Biochemist: The target is a DUF6876 domain-containing protein from Cyanobacteriota, possibly just one domain of it: MELTQVDIDQCTRTQKTYVHRLGIAETYAHRVGITEIHYTEGVHLVATKGKAFWLLAAILSYQNSPVIKQTELKDFQLWELNVSENKTAVLTCRIDDDLPPLISQKIAITDFPLPYLRLIYFSDVLRLFSECK

The starting binder is a nanobody: EVQLVESGGGLVQPGGSLRLSCAASDYTFSIPLMGWYRQAPGKGREFVAAILLSGSTYYADSVKGRFTISRDNSKNTVYLQMNSLRAEDTAVYYCAAKDRSRPGSAYWGQGTQVTVSS

Modelled complex:
């Protein structure tokens, strides 16, 4: 069954976490730094039901970047995916809703089933917005 | 709970200056973002400036170069130095403290009136 907004909105608690890791070749190439990202049960639902493990990989790919390591993004990251009618998307990361994004990545095509997704990364766990209380 | 009290508003001529203060209580300076917003009559509340724990600052385009935000951790206080004031700066100015565990939520002060008029 395809991911719905109701599925996301019902995710309001976190009982266990999951891990997404770089592949062996990528891990070896990095030598040092962040090679995995931990995420909530709600994010796991999005990744599986929304076919969005690519999004976890994209977010992980930024974690060793200067834009994250040298700014307040190292402590708190607000990630947003906006999907257009024509199935292009923009992935952004910012420190706060009222501040401009520090990361903006165009995505040429995605089959992500919803027009919008918001994730928050802090305390080393990626969470859905609905799970942050 | 976090409590914020603004002060320093008033009536000032165009081209003049004011310094707003926001004293915070019942929290630590670990709150990641503090800022200033304003609301003019008949308009929505708009972002003015923010300062992060690191000291990094952000400004709305309409105030950039004229306003300076700062914080004094020893007094639990954030400031907004407003220079070269214009009639369009007339508004109630609100201090905000944002709890990042509740994105989109903020603690707000009561507001302080700034009026720029001849």
């Amino acid at each position: 069954m395809e991911l719905t907004q109701v599925d996301i909105d019902q995710c309001t608690r976190t009982q266990k976490t999951y891990v997404h890791r770089l592949g062996i070749a990528e891990t070896y190439a990095h030598r040092v730094g962040i090679t995995e990202i931990h995420y909530t049960e709600g994010v796991h639902l999005v990744a599986t039901k929304g076919k969005a493990f690519w999004l976890l990989a994209a977010i992980l790919s930024y974690q060793n970047s200067p834009v994250i390591k040298q700014t307040e993004l190292k402590d708190f990251q607000l990630w947003e995916l906006n999907v257009s009618e024509n199935k292009t998307a923009v992935l952004t990361c910012r420190i706060d809703d009222d501040l401009p994004p520090l990361i903006s990545q165009k995505i040429a095509i995605t089959d992500f089933p919803l027009p919008y997704l918001r994730l928050i990364y802090f305390s080393d766990v990626l969470r859905l917005f609905s799970e942050c209380k | 709970e976090v409590q914020l009290v603004e002060s320093g508003g008033g009536l000032v001529q165009p081209g003049g200056s004011l310094r707003l203060s926001c004293a915070a209580s019942d929290y630590t300076f670990s709150i990641p973002l503090m800022g200033w917003y304003r609301q003019a009559p008949g308009k929505g509340r708009e972002f003015v400036a923010a300062i992060l724990l690191s000291g990094s600052t952000y400004y709305a385009d309409s105030v950039k170069g004229r306003f300076t935000i700062s914080r004094d951790n020893s007094k639990n206080t954030v400031y907004l130095q407003m220079n070269s004031l214009r009639a369009e700066d007339t508004a109630v100015y609100y201090c905000a403290a944002k709890d990042r565990s509740r994105p989109g939520s903020a603690y707000w002060g009561q507001g302080t009136q700034v009026t720029v008029s001849s």

How does it sit?

Structural biologist: All structures and binding outcomes here are computed, not measured. Numbering runs sequentially along each chain, without an antibody scheme. The binder's L33, Y37, F47, Y58 and K98 gather around a target loop containing D96, D98, L99 and P100. Y37 hydrogen-bonds to D98, and K98 forms salt bridges with both aspartates. In CDR2, L52 touches the target's E72 and I95, while S54 hydrogen-bonds to E72. In CDR3, R100 and P103 lie against the target's F76, with P103 also reaching I120.

Biochemist: Would S54→N + P103→A be worth keeping?

Structural biologist: No, predicted binding declines. The substitutions alter the CDR2 hydrogen-bond donor to E72 and shrink the CDR3 contact with F76 and I120. The variant cannot be placed reliably, so neither can be singled out.

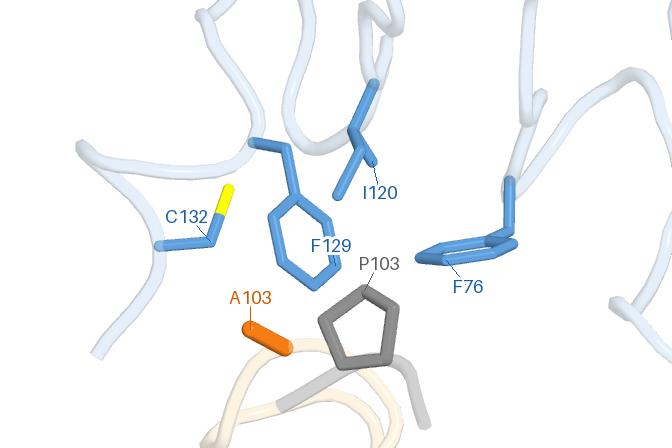
P103→A laid onto the earlier pose near target F76 and I120, with the old side chain gray, the new one orange and target residues blue. The close-ups each come from a single predicted structure, whose polar contacts are dashed; the description keeps to bonds found in a majority of the models.

Biochemist: True or false: with L53→K, the binder binds less well than the parent sequence, our best design so far.

Structural biologist: False, it is predicted to bind about as well. Neither side chain at this CDR2 position keeps steady contact with the target. The parent sequence stays.

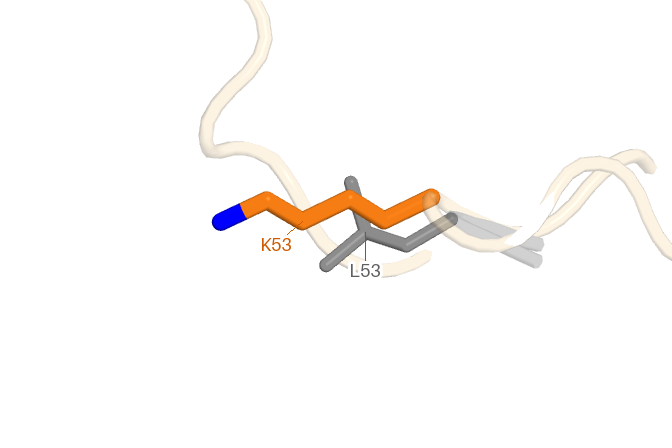
L53→K, with no target residue close enough to draw.

Biochemist: Would you expect P103→V to destabilise the complex?

Structural biologist: No, predicted stability is about the same. Valine keeps proline's contacts with F76 and I120 and adds the target's F129 and C132. Touching more residues brings no clear gain, so proline stays.

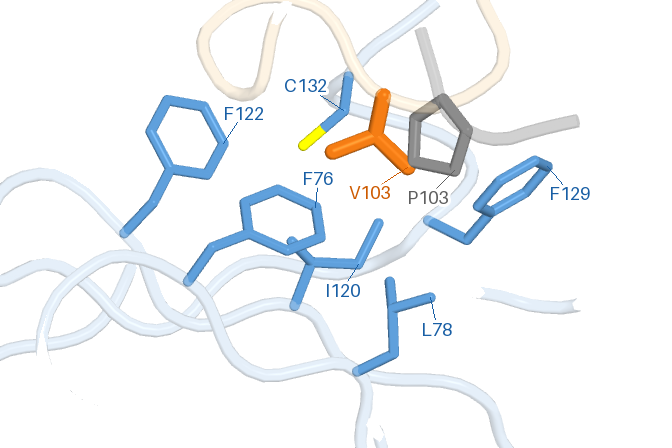
P103→V near target F76, I120, F129 and C132.

Biochemist: Is G104→S an improvement?

Structural biologist: No, it is predicted to be on par. This CDR3 position has no lasting target contact before or after, and glycine is retained.

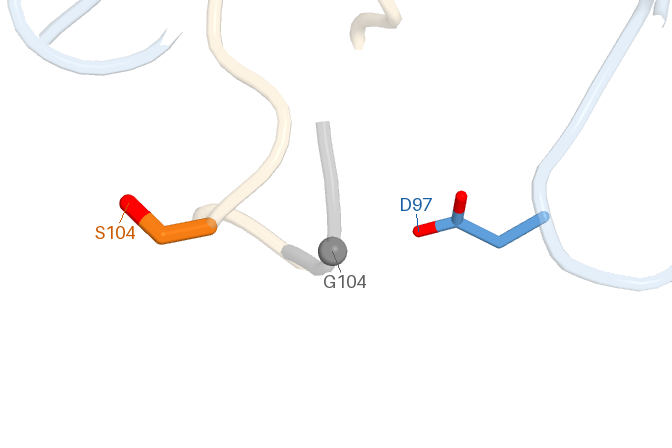
G104→S near target D97.

Biochemist: With P32→L + L53→K, is the complex more or less stable?

Structural biologist: More stable, by prediction, and this becomes the parent sequence. In CDR1, P32 had no steady contact, whereas leucine rests against the target's F76. K53 only grazes E72. Since L53→K alone was neutral, the leucine probably drives the gain by covering part of that aromatic ring.

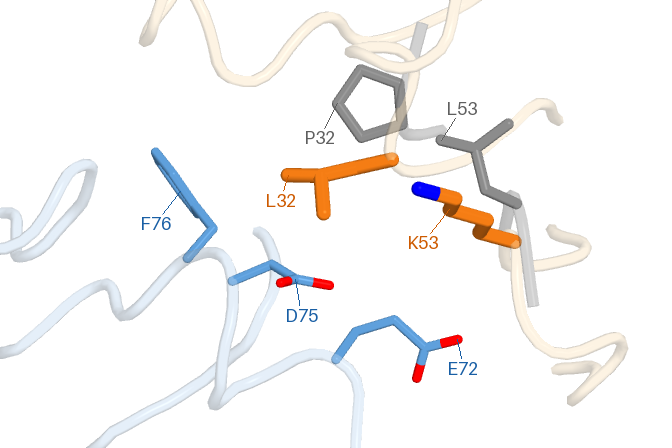
P32→L + L53→K near target E72, D75 and F76.

Biochemist: Would L33→F + R100→Y be worth adopting?

Structural biologist: Not especially, predicted binding barely changes. In CDR1, F33 keeps leucine's contact with D96 and adds L99. In CDR3, tyrosine still meets F76 but gives up the salt bridge that R100 makes with the target's D75 in this parent sequence. The effects could be small or could cancel. Neither is carried forward.

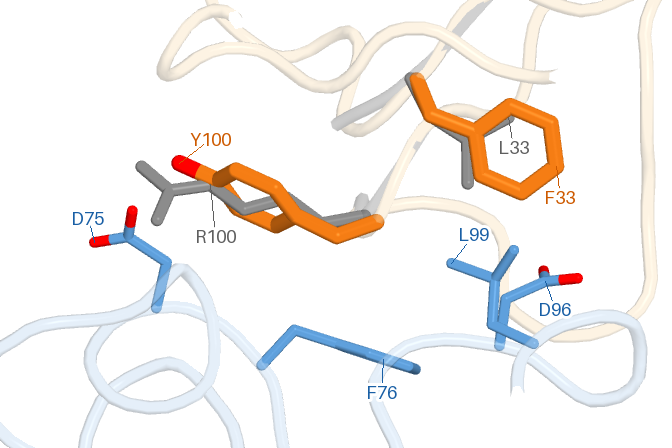
L33→F + R100→Y near target D75, F76, D96 and L99.

Biochemist: True or false: P103→F weakens binding.

Structural biologist: False, predicted binding improves, and F103 joins the parent sequence. Proline here touched the target's F76, I120, F122 and C132. Phenylalanine leaves F76, keeps the others and reaches R127. Its flat ring plausibly suits the hydrophobic strand residues I120 and F122, and can lie along an arginine side chain.

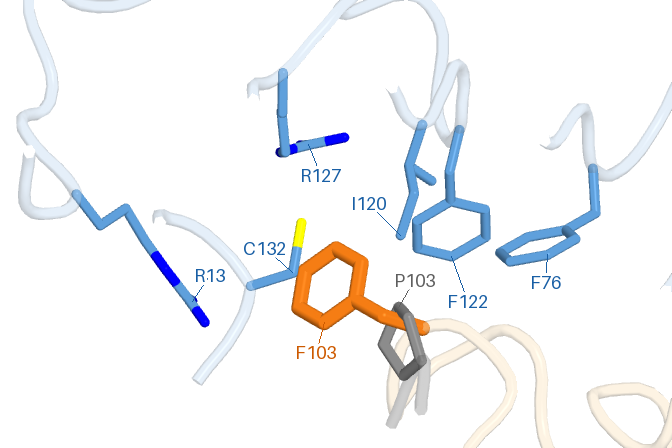
P103→F near target F76, I120, F122, R127 and C132.

Biochemist: Would you expect L32→V + L33→F to destabilise the complex?

Structural biologist: Yes, the predicted loss is large. The shorter V32 loses F76 and only brushes I95, while F33 again adds L99. Elsewhere, F103 picks up F76, but K98 fits less closely against D96 and R100 loses its salt bridge to D75. F33 was tolerated in an earlier combination, which casts suspicion on valine without isolating it. Both leucines stay.

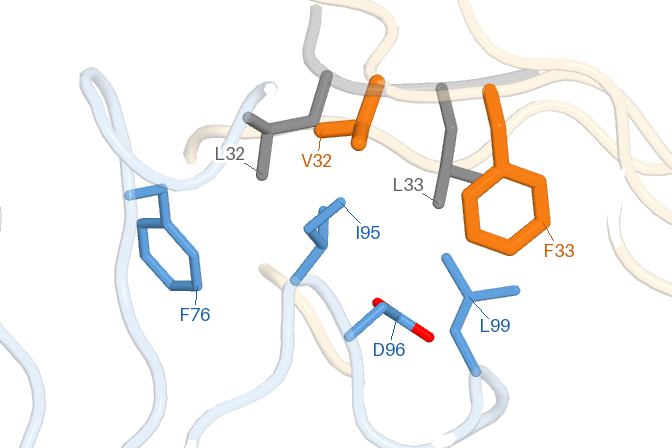
L32→V + L33→F near target F76, I95, D96 and L99.

Biochemist: Is F103→W an improvement?

Structural biologist: No, it is a predicted step backward. Tryptophan keeps I120 and C132 but trades F122 and R127 for F76 and F129. The larger ring may not seat as well, and phenylalanine stays.

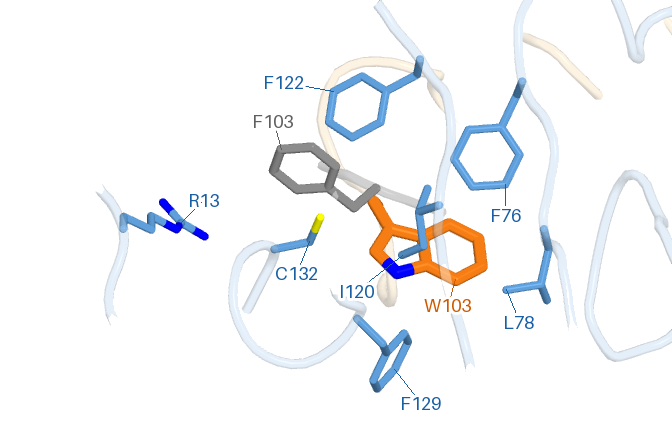
F103→W near target F76, I120, F122, F129 and C132.

Biochemist: With S54→D, is the complex more or less stable?

Structural biologist: About equally stable in the prediction. The backbone hydrogen bond to E72 survives, but serine's side-chain bond gives way to a carboxylate beside another negative charge. Closer packing against E72, and a contact between the binder's L52 and I95, may compensate. Serine is retained.

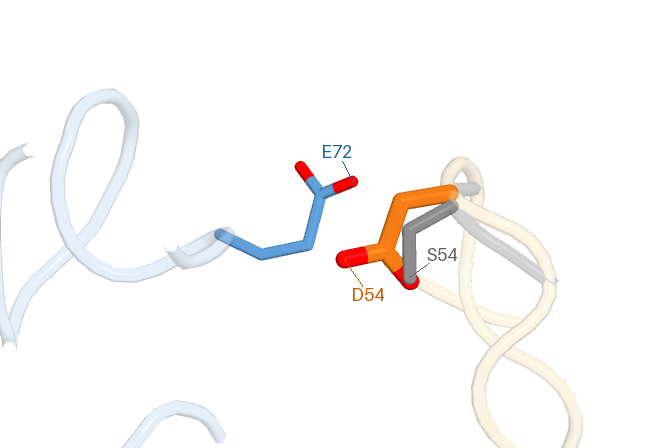
S54→D beside target E72.

Biochemist: Would F103→V be worth keeping?

Structural biologist: No, predicted binding declines. Valine gains F76 and F129 but cannot reach R127. The binder's F47 also loses L99, and R100 loses its salt bridge. That fits the earlier result, where valine merely matched proline.

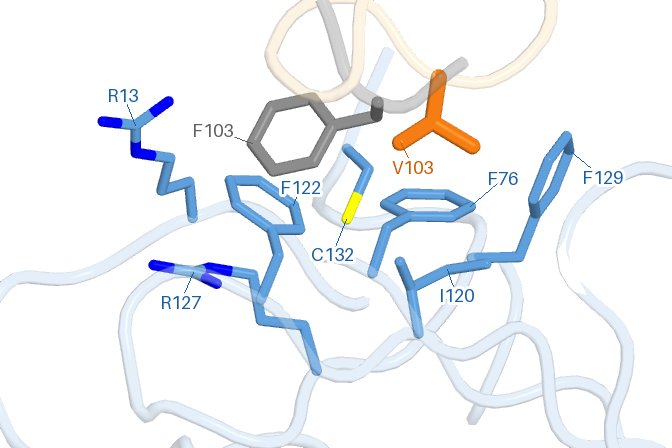
F103→V near target F76, I120, F122, R127 and F129.

Biochemist: True or false: with L32→P + K53→I, the binder binds less well.

Structural biologist: True, it is predicted to bind far less well. Proline gives up F76 and scarcely reaches E72. I53 makes a backbone hydrogen bond to E72, which lysine only grazed, and F103 trades R127 for F76. Losing L32 is the likelier cause, though the pair does not prove it. Neither is kept.

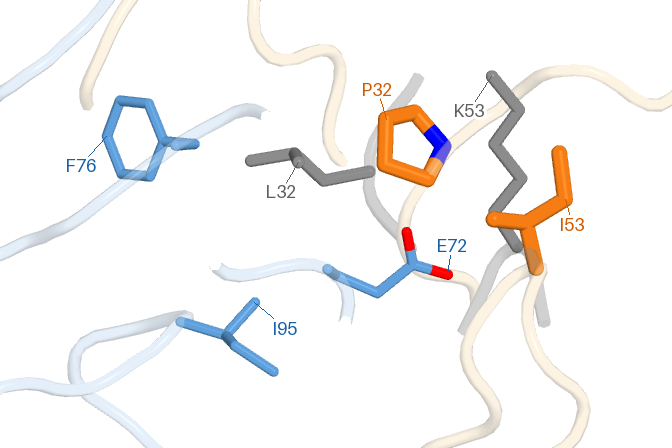
L32→P + K53→I near target E72, F76 and I95.

Biochemist: Would you expect L52→I to destabilise the complex?

Structural biologist: Yes, and by a large predicted margin. In CDR2, leucine spans the target's E72 and L99, whereas isoleucine keeps only E72. Neighbouring binder residues gain contacts, including L33 with L99, but F103 loses R127. The isomers are equally large and similarly hydrophobic, so branching next to the backbone probably spoils the fit. Leucine stays.

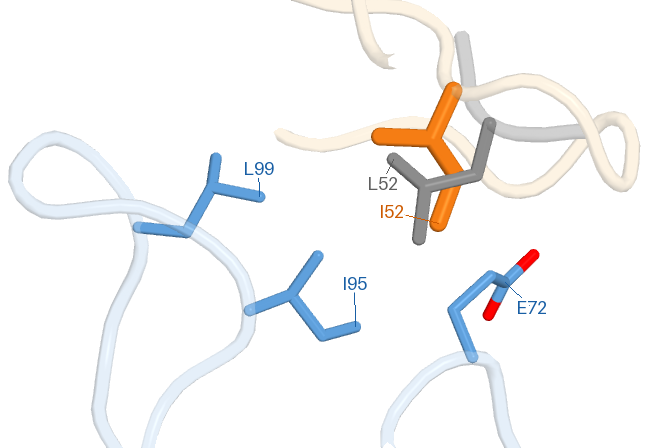
L52→I near target E72, I95 and L99.

Biochemist: Is L32→Q an improvement?

Structural biologist: No, it is predicted to be a big step backward. Glutamine loses F76 and finds no steady partner. The binder shifts, losing S54's backbone hydrogen bond to E72 and Y58's contact with P100, and a new bond from S56 to E72 does not make up for it. This lone substitution supports keeping a hydrophobic leucine against F76.

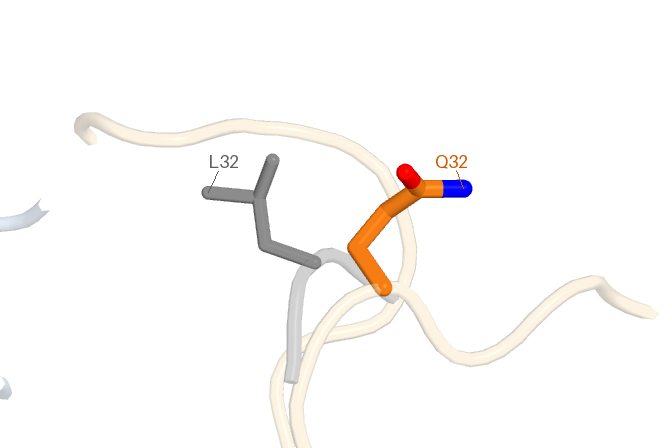
L32→Q with the old binder laid onto the new pose and no target residue close enough to draw.

Biochemist: With F103→W + S105→T, is the complex more or less stable?

Structural biologist: Less stable, as modelled, so neither is kept. Tryptophan this time touches the same residues as phenylalanine, R127 included, and CDR3 position 105 stays clear of the target. The binder's R100 loses contact with F122. The contacts explain little, but the result agrees with tryptophan's effect alone and suggests that reaching R127 is not enough.

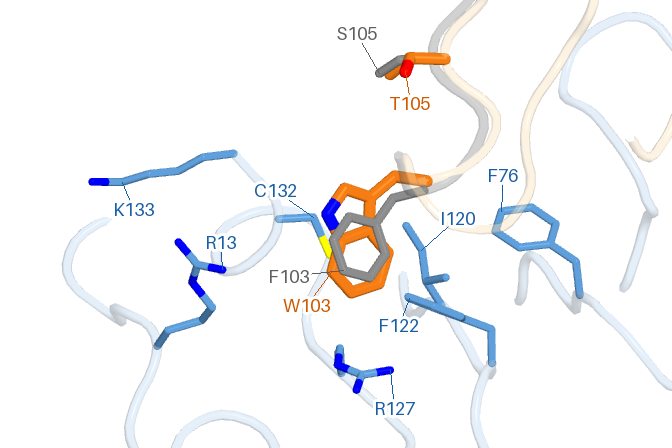
F103→W + S105→T near target I120, F122, R127 and C132.

Biochemist: Would F103→I be worth adopting?

Structural biologist: No, predicted binding falls. Isoleucine keeps I120, F122 and C132 but exchanges R127 for F76, and R100 again loses F122. A branched hydrophobic side chain seems a poor stand-in for the flat ring.

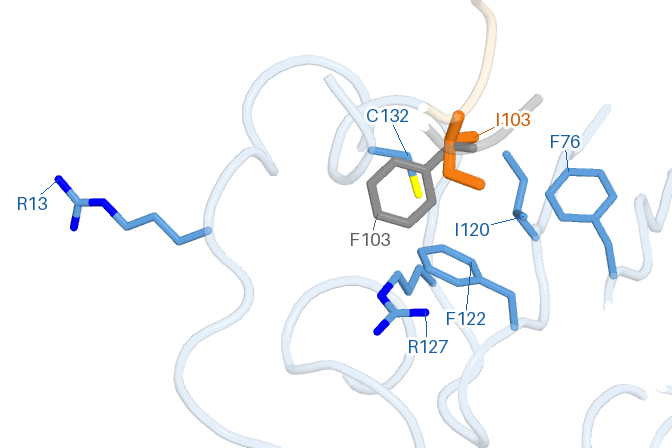
F103→I near target F76, I120, F122, R127 and C132.

Biochemist: True or false: L52→Y weakens binding.

Structural biologist: True, predicted binding drops sharply. Tyrosine keeps E72 but touches I95 instead of L99. The binder shifts, again losing the S54 backbone bond and the contact between Y58 and the target's P100. With both a larger residue and an isomer faring badly, leucine's particular shape appears to matter, and it stays.

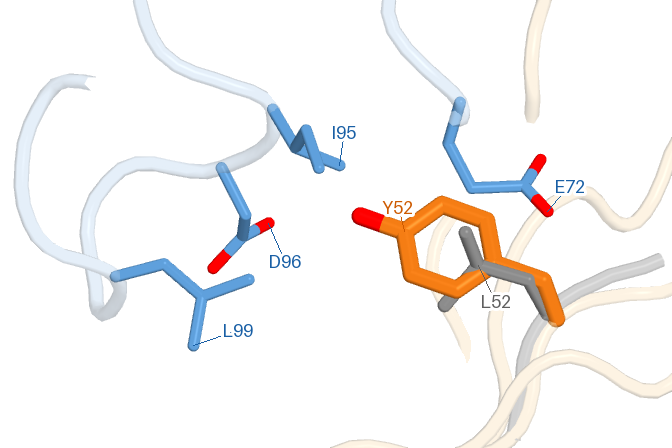
L52→Y with the old binder laid onto the new pose, near target E72, I95 and L99.

Biochemist: Would you expect R100→A to destabilise the complex?

Structural biologist: No, the complex is predicted to be stabilised, and A100 is kept. Alanine gives up the salt bridge to D75 yet still touches F76 and F122. The contacts alone do not explain the gain. Perhaps a methyl group serves these aromatic rings without the cost of immobilising and partly desolvating a long, charged side chain.

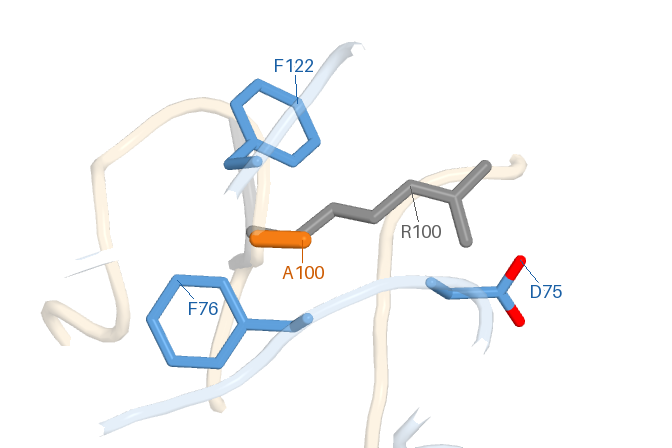
R100→A near target D75, F76 and F122.

Biochemist: Which design is best overall?

Structural biologist: The one carrying P32→L + L53→K + R100→A + P103→F. It has a confidently modelled interface and is predicted to bind far better than the starting design.

Its sequence is: EVQLVESGGGLVQPGGSLRLSCAASDYTFSILLMGWYRQAPGKGREFVAAILKSGSTYYADSVKGRFTISRDNSKNTVYLQMNSLRAEDTAVYYCAAKDASRFGSAYWGQGTQVTVSS

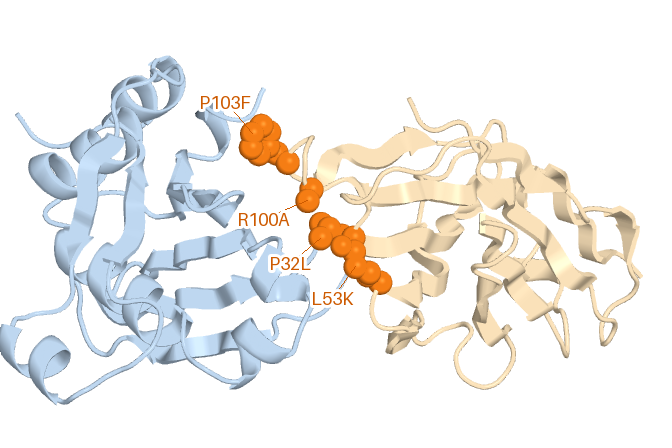
The whole final complex, with the target pale blue, the binder pale orange and the side chains that differ from the start as orange spheres.

Biochemist: What does this target want from a binder?

Structural biologist: The predictions favor well-fitted hydrophobic side chains. On the binder, that means leucine at 32 against the target's F76 and I95, leucine at 52 between E72 and L99, a small alanine at 100 beside F76 and F122, and phenylalanine at 103 against I120, F122, R127 and C132.

The target's acidic loop is met throughout by the binder's Y37 and K98, with F47 and Y58 against its L99, P100 or both, though none of these binder residues was varied. E72 accepts backbone hydrogen bonds from K53 and S54, where the side chains seem less critical.

The predictions argue against glutamine at 32, and probably valine or proline too; against isoleucine or tyrosine at 52; and against replacing F103 with tryptophan, valine or isoleucine. Here a side chain's shape appears to matter more than how many residues it touches, and the salt bridge to D75 need not be preserved.